Substitutions in a minibinder against a Bacillota metallopeptidase family protein

Target, a metallopeptidase family protein from Bacillota: MADKYGRLDEFEEILNEIYREVPEEFYEGLNLGVVIDEEVNYHPKGQDGDLINLGAYQRGPLGRGIIIYYGSFMELFGFLQREALKEEVRKTFIHELTHHRESLAHYADLEVEDAEFLKSYEEAKKL

Starting binder: QKKMTAAEKKYNEELASKLKEWEKELDEEDGNKTTEELFEALGYELEVVDHYEIYPIDDDDDDDDDDYIVVYWFSVRIKPKKQ

A model of the two together, with the target as the first chain:
């Protein structure tokens, strides 16, 4: 049992409360759901841990999902009381859900352009 | 995967717009100001960094539309406040 911050149960309750605030239609197509990752996620391009990943919306061959990084929230916001912590979690969650609906709205346009760009970029590098 | 119909595209755009309005309201709440004030008192400011990365799938035996993983990161940079 490696919850060194001691707030995971509280964090899960907060996220469940936020999840219930959102009408169900916003979760359509989110087949991988919303998961909590207990670890801290420092972005590799940060300097001395100054860039912290709080959440992620991902899409790929297995589907679409949201990840919320409990450890990251504790490292950055662990001194906040429950109400303020909940506000920070809500901001992250709603932002990732916005990406989900945007991605669904532009699925064919965005995903085709991104893939074609990467193929063109990689081919240019071979020259 | 199947192409999305024009009606589905519009539906998703409307839902995205509702979420963006909600985000605007969240940015104006007292809780957000309190957190910023606490970091200011400690001599720091927070910068939201919203960015995406595309990771190619290193598997050559699958050639469908989803041969990439796209991740939208919601990140925060902690910066010392300038004088």
């Amino acid at each position: 049992m490696a919850d060194k911050y001691g707030r995971l149960d509280e964090f899960e309750e907060i996220l469940n409360e936020i999840y219930r605030e959102v009408p169900e239609e916003f979760y359509e197509g989110l087949n991988l759901g919303v998961v909590i990752d207990e670890e801290v996620n420092y972005h590799p391009k940060g300097q001395d841990g100054d860039l912290i990943n709080l959440g992620a919306y991902q899409r790929g061959p297995l589907g679409r999902g949201i990840i919320i990084y409990y450890g990251s929230f504790m490292e950055l916001f662990g001194f906040l009381q429950r109400e303020a912590l909940k506000e920070e979690v809500r901001k992250t969650f709603i932002h990732e859900l916005t990406h989900h609906r945007e991605s669904l709205a532009h699925y064919a346009d965005l995903e085709v352009e991104d893939a074609e760009f990467l193929k063109s970029y990689e081919e240019a590098k071979k020259l | 995967q199947k192409k999305m119909t024009a009606a589905e595209k519009k539906y998703n755009e409307e839902l995205a717009s509702k979420l963006k309005e909600w985000e605007k309201e969240l940015d104006e709440e007292d809780g957000n100001k309190t957190t910023e004030e606490l970091f200011e008192a400690l001599g720091y400011e927070l910068e939201v960094v919203d960015h995406y990365e595309i990771y190619p799938i290193d598997d050559d035996d699958d050639d469908d539309d989803d041969d990439y993983i796209v991740v939208y990161w919601f990140s925060v940079r902690i910066k010392p406040k300038k004088q």

All structures and changes in binding here are computed, not measured.

1. Is binding lost with N12→H/E23→P/H51→R? In the starting binder, N12 hydrogen-bonds to target R101, E23 to target H95 and T98, and H51 to target H43. Result: Yes, predicted binding declines, so the start remains the parent sequence. Binder positions 12 and 23 lose their contacts, and R51 only rests against target H43. Lost hydrogen bonds and a proline inside the first helix are plausible causes.

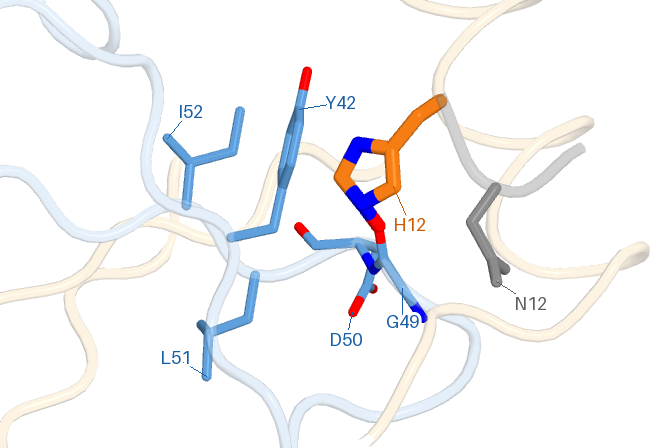
N12→H near target Y42, D50 and I52, with the old binder overlaid on the new pose, the old side chain gray, the new one orange and target residues blue. Here and below, any dashes link polar atoms that lie close in one sampled model; the text goes by what most predictions agree on, which may be fewer bonds.

2. Does L38→Y/D62→P/V70→A reduce the binder's hold? Binder L38 lies against target F79, D62 has no steady partner, and V70 touches target R59 and pairs with its backbone. Result: No, the modelled hold becomes firmer, and this becomes the parent sequence. Binder Y38 still meets target F79, A70 keeps only the backbone bond, and P62 stays free. The contacts do not explain the gain.

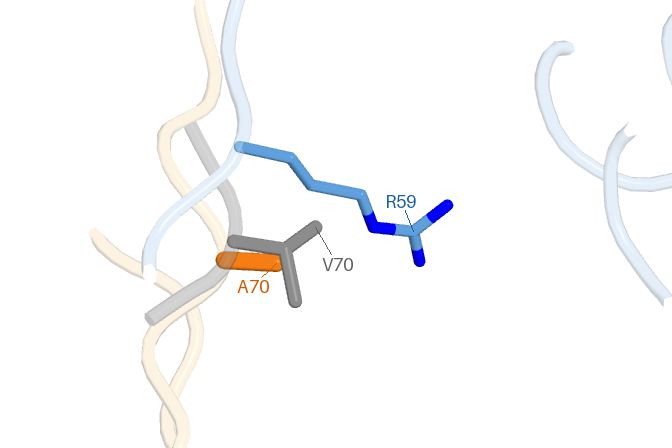
V70→A beside target R59.

3. Quick check on F39→Y/D65→E/V71→I: gain, loss, or wash? Binder F39 contacts target L76 and F79, D65 is free, and V71 grazes target A56 to Q58. Result: A predicted wash, and nothing is kept. Binder Y39 and E65 add hydrogen bonds to target L76 and R59 respectively, while Y68 leaves target L118. These changes may offset one another.

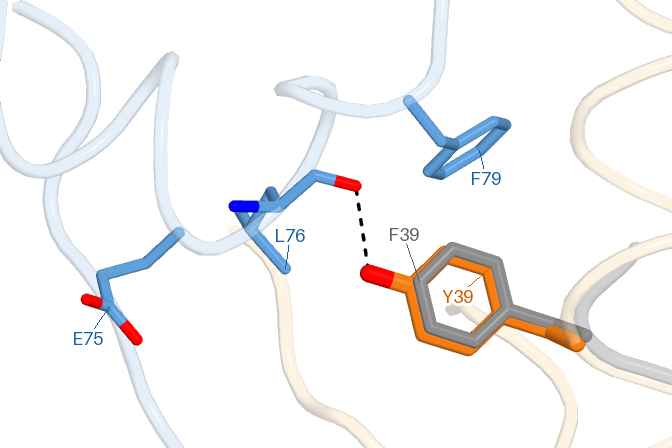
F39→Y with target E75, L76 and F79.

4. Does A16→S/D50→N/D65→R leave affinity intact? Binder A16 touches target R101, D50 hydrogen-bonds to target H95 and H99, and D65 is free. Result: No, predicted affinity drops. Binder S16 also reaches target E102 and R65 brushes target E111, but N50 bonds only to target H95. A carboxylate may bridge the two histidines better than a neutral amide.

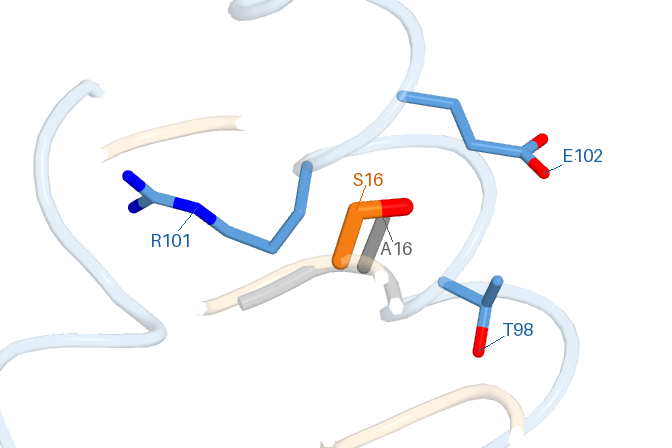
A16→S with target T98, R101 and E102.

5. Would you expect N32→P/D65→E/W73→I to help engagement? Binder N32 hydrogen-bonds to target K91, D65 is free, and W73 covers target N53, A56 and Y69. Result: No, it is expected to hinder engagement. Binder P32 trades the bond for contact with target E88, and I73 reaches only target N53. Losing either the amide or the broad ring could be responsible.

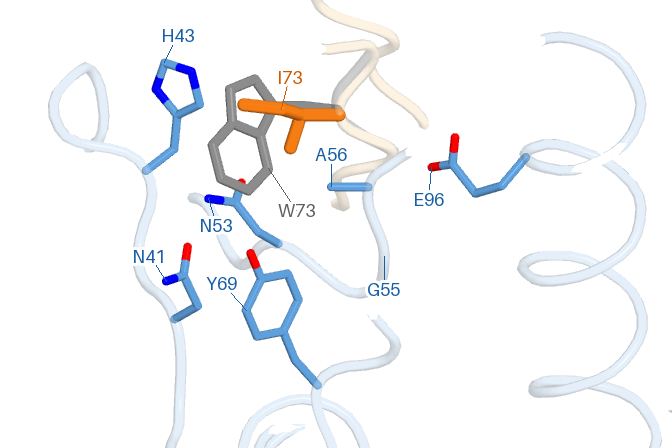
W73→I with target N53, A56 and Y69.

6. Is binding lost with M4→P/F39→Y/D65→E? Binder M4 and D65 have no steady partners in the parent sequence, and F39 contacts target L76 and F79. Result: No, predicted binding improves, making this the parent sequence. Binder P4 settles against target Y107, and Y39 hydrogen-bonds to the backbone of target L76. Variant 3 shared the last two substitutions without a gain, which points toward the proline, although that variant also carried V71→I.

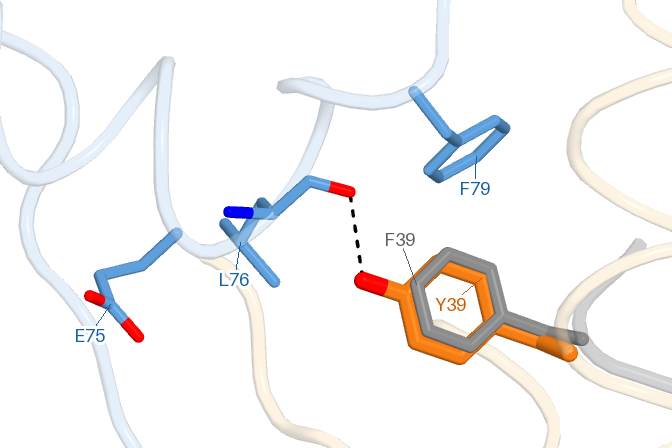
F39→Y beside target E75, L76 and F79.

7. Does E13→A/N32→P/S75→A loosen the binder's hold? Binder E13 touches target H106, while N32 and S75 hydrogen-bond to target E88 and N53 respectively. Result: Yes, the computed hold is reduced. Both bonds disappear, as do those from binder E53 to target H43 and K45. N32→P has now featured in two setbacks, making it suspect, though neither isolates it.

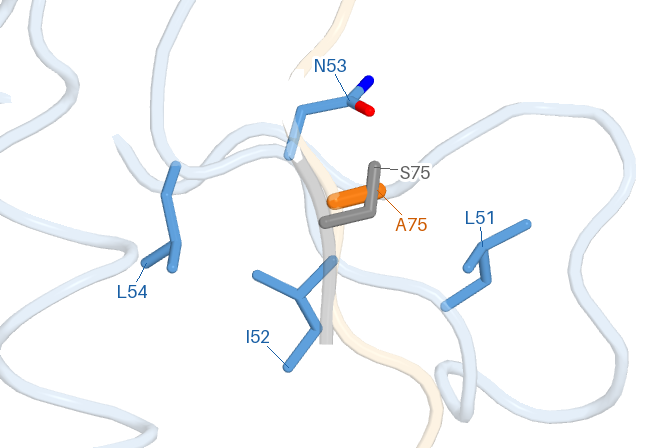
S75→A with target L51 to L54.

8. Is A16→D/K20→Y/D50→S a gain, loss, or wash? Binder A16 touches target R101, K20 forms a salt bridge with target E102, and D50 links target H95 and H99. Result: A large predicted loss. Binder D16 gains a salt bridge to target R101, but Y20 disengages and S50 bonds only to target H95. As in variant 4, breaking the link between the histidines probably contributes.

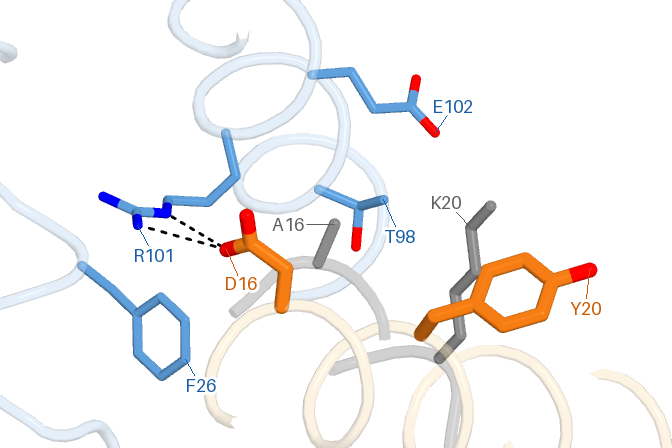
A16→D/K20→Y with target F26, T98, R101 and E102.

9. Does V48→Y/I54→V/I69→K leave affinity intact? Binder V48 is free, I54 grazes target D114, and I69 contacts target Q58. Result: Yes, predicted affinity is about the same, and the parent sequence stays. Binder Y48 hydrogen-bonds to target E88, V54 meets target D114 and F117, and K69 stays on target Q58. Packing lost elsewhere may cancel the additions.

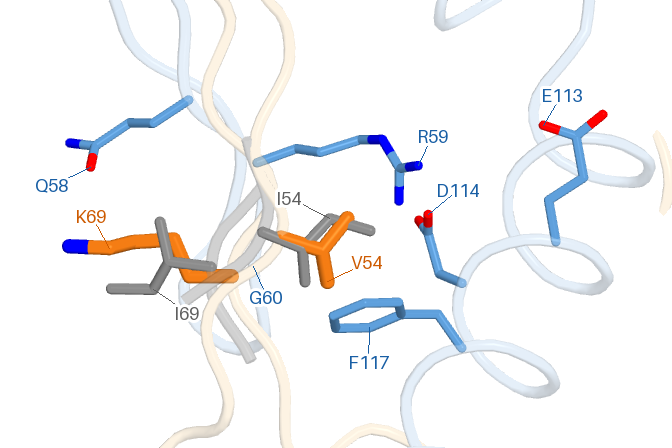
I54→V/I69→K with target Q58, D114 and F117.

10. Should K3→Q/E53→L/I69→R help the binder engage? Binder K3 touches target A108, I69 touches target Q58, and E53 hydrogen-bonds to target H43 and pairs its charge with target K45. Result: No, modelled engagement suffers. Binder Q3 only brushes target Y107, R69 moves to target P61, and L53 has no steady partner. Leucine cannot replace glutamate's polar bonds, which is likely part of the cost.

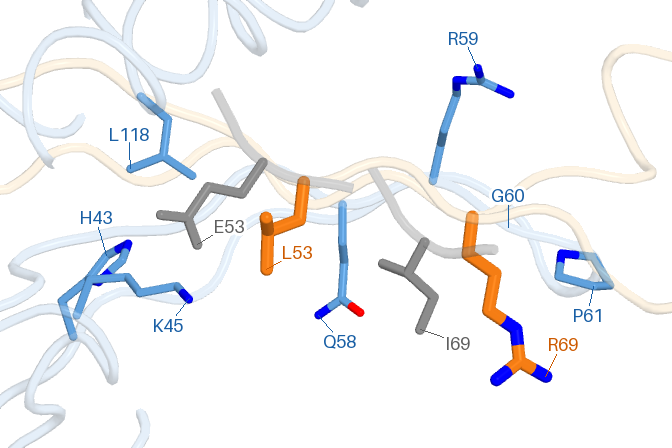
E53→L/I69→R with target H43, K45, Q58 and P61.

11. Is binding lost with K20→N/T35→V/I54→V? Binder K20 pairs with target E102, T35 contacts target F77 and F79, and I54 grazes target D114. Result: No, predicted binding is preserved, though the variant is not kept. Binder N20 loses the salt bridge, V35 meets target F77 and L80, and V54 meets target D114, F117 and L118. The bridge seems dispensable, or the new packing compensates.

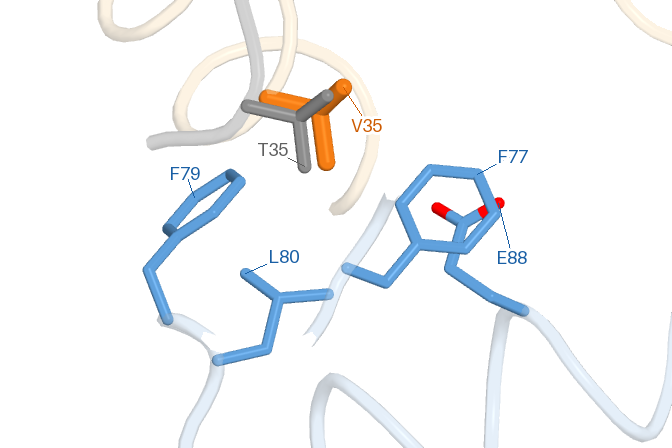
T35→V with target F77, F79 and L80.

12. Does Y11→W/L19→R/S75→D reduce how well the binder holds on? Binder Y11 and S75 hydrogen-bond to target E28 and N53 respectively, and L19 nestles among target F26, I94, L97 and T98. Result: Yes, the predicted hold is greatly reduced. The binder shifts, bringing W11 to the region of target Y42 and I52 and taking R19 out of the pocket, while D75 keeps its bond. A charge probably fits poorly in that largely nonpolar pocket.

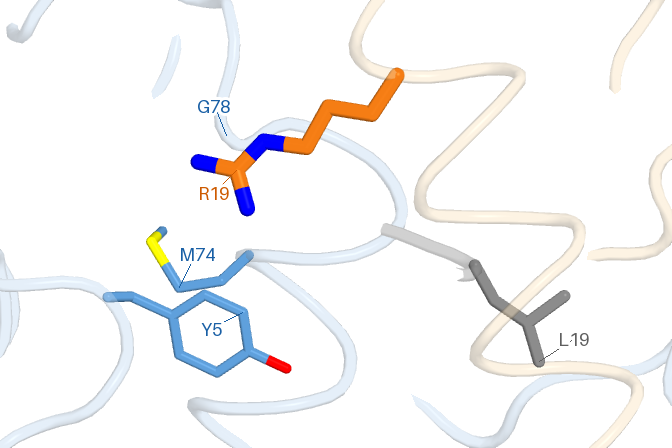
L19→R near target Y5, M74 and G78, with the old binder overlaid on the new pose.

13. Quick check on L15→F/Y68→K/I78→H: gain, loss, or wash? Binder L15 lies against target E25, F26 and R101, and Y68 skims target R59 to P61. Binder I78 touches target L76 and pairs with the backbone of target D50. Result: A large computed loss. The binder cannot be placed reliably, so contacts offer no explanation and no single substitution can be blamed.

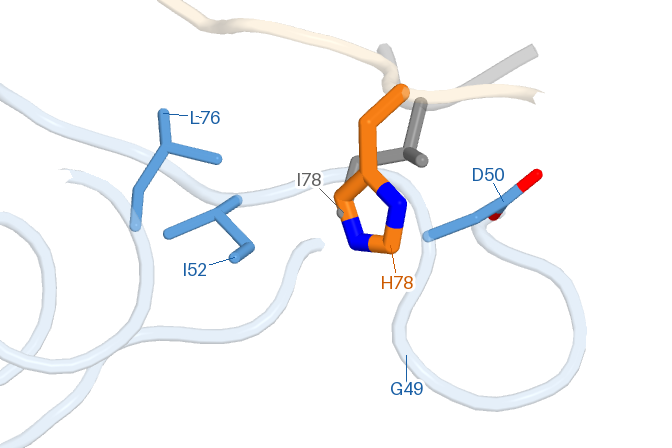
I78→H with target D50, I52 and L76.

14. Does affinity survive Y52→F/Y72→N/I78→V? Binder Y52 hydrogen-bonds to target D114, Y72 contacts target Y57 and H99, and I78 touches target L76. Result: Yes, predicted affinity is roughly unchanged, and the parent sequence stands. Binder F52 loses the bond and V78 loses the packing, but N72 and V78 keep their backbone bonds to target Y57 and D50 respectively. Strand pairing may matter more here than side-chain size.

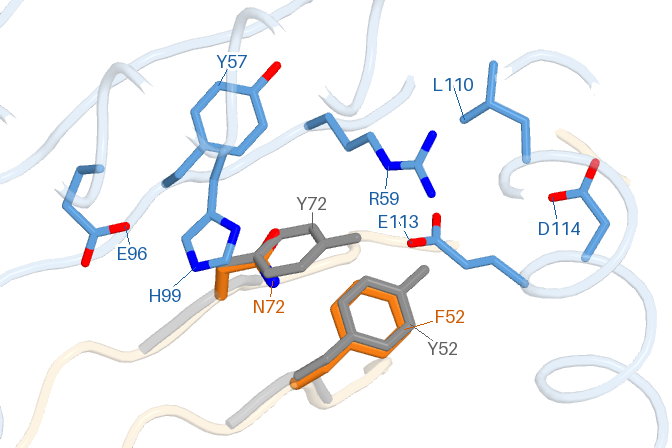
Y52→F/Y72→N with target Y57, H99 and D114.

15. Would you expect P56→I/I69→Q/A70→M to help? Binder P56 is free, I69 contacts target Q58, and A70 pairs with the backbone of target R59. Result: No, modelled engagement seems unaffected, and nothing carries forward. Binder Q69 hydrogen-bonds to target Q58 and M70 reaches target E111, but P4 leaves target Y107 and E53 loses its salt bridge. The trade appears even.

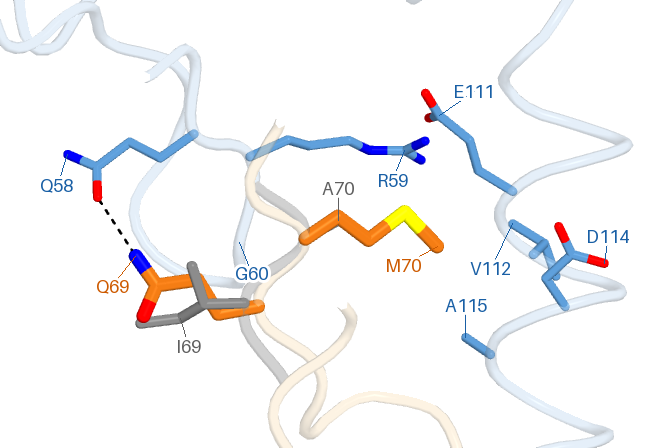
I69→Q/A70→M with target Q58, R59 and E111.

16. Is binding lost with E13→A/T34→L/P56→K? Binder E13 touches target H106, T34 touches target L80, and P56 is free. Result: No, binding is predicted to stay about level, leaving the parent sequence in place. Binder A13 and L34 make only glancing contacts, and K56 makes no steady one. These positions seem peripheral.

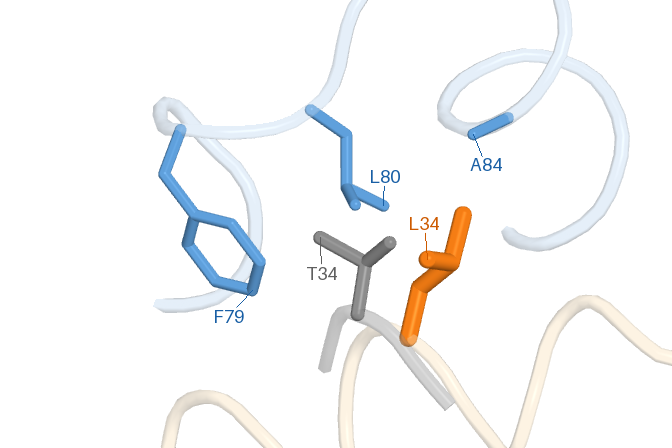
T34→L with target F79, L80 and A84.

17. Does K2→F/L19→P/D30→E weaken the binder's hold? Binder K2 grazes target Y107, L19 sits among target F26, I94, L97 and T98, and D30 is free. Result: Yes, the computed hold is reduced. The binder shifts, its P19 loses the pocket, and its F2 and E30 only brush the target. Proline probably both disturbs the helix and removes a nonpolar anchor.

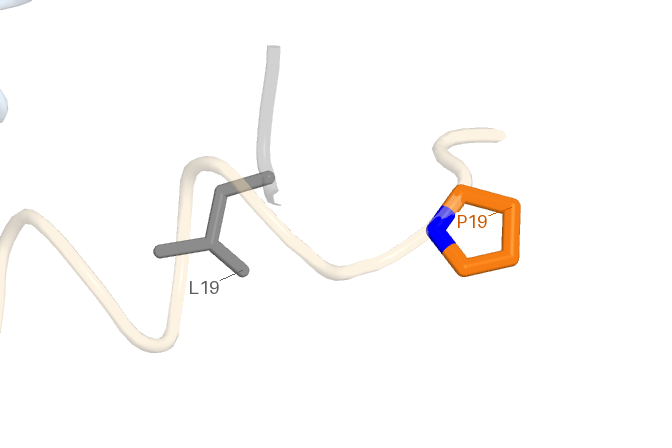
L19→P, with the old binder overlaid on the new pose.

The best design by prediction is variant 6, which carries M4→P/L38→Y/F39→Y/D62→P/D65→E/V70→A relative to the start: QKKPTAAEKKYNEELASKLKEWEKELDEEDGNKTTEEYYEALGYELEVVDHYEIYPIDDDDPDDEDDYIAVYWFSVRIKPKKQ

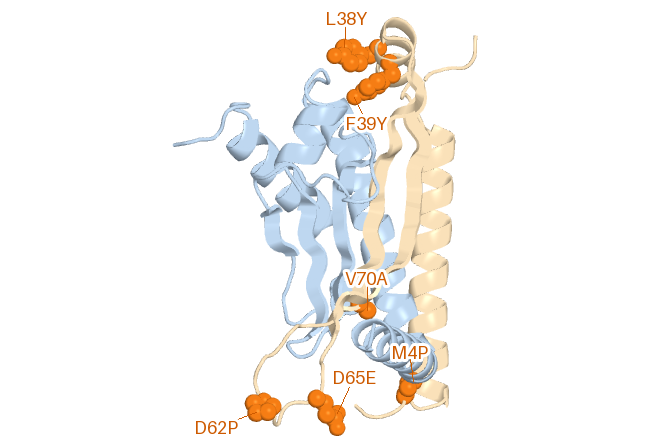
The final complex, with the target pale blue, the binder pale orange and side chains that differ from the start as orange spheres.

What does this target want from a binder? The predictions favor an unbroken first helix, with nonpolar L19 in the pocket around target F26 and L97, and polar N12 and E23 bonding to target R101, H95 and T98. They favor carboxylates at binder position 50, linking target H95 and H99, and at position 53, facing target H43. The binder's second strand pairs with the target backbone through positions 70, 72, 74, 76 and 78, and tolerates smaller side chains at 70, 72 and 78, while the broad ring of binder W73 seems worth keeping. Tyrosines at binder 38 and 39 near target F79, and proline at 4 near target Y107, belong to the favored combinations, though none was tested alone.

The predictions argue against proline at binder 19, 23 or 32, arginine at 19, and removing the acids at 50 or 53, all inferred from grouped substitutions. Added contacts at binder 48, 54 or 69 bring no clear predicted gain.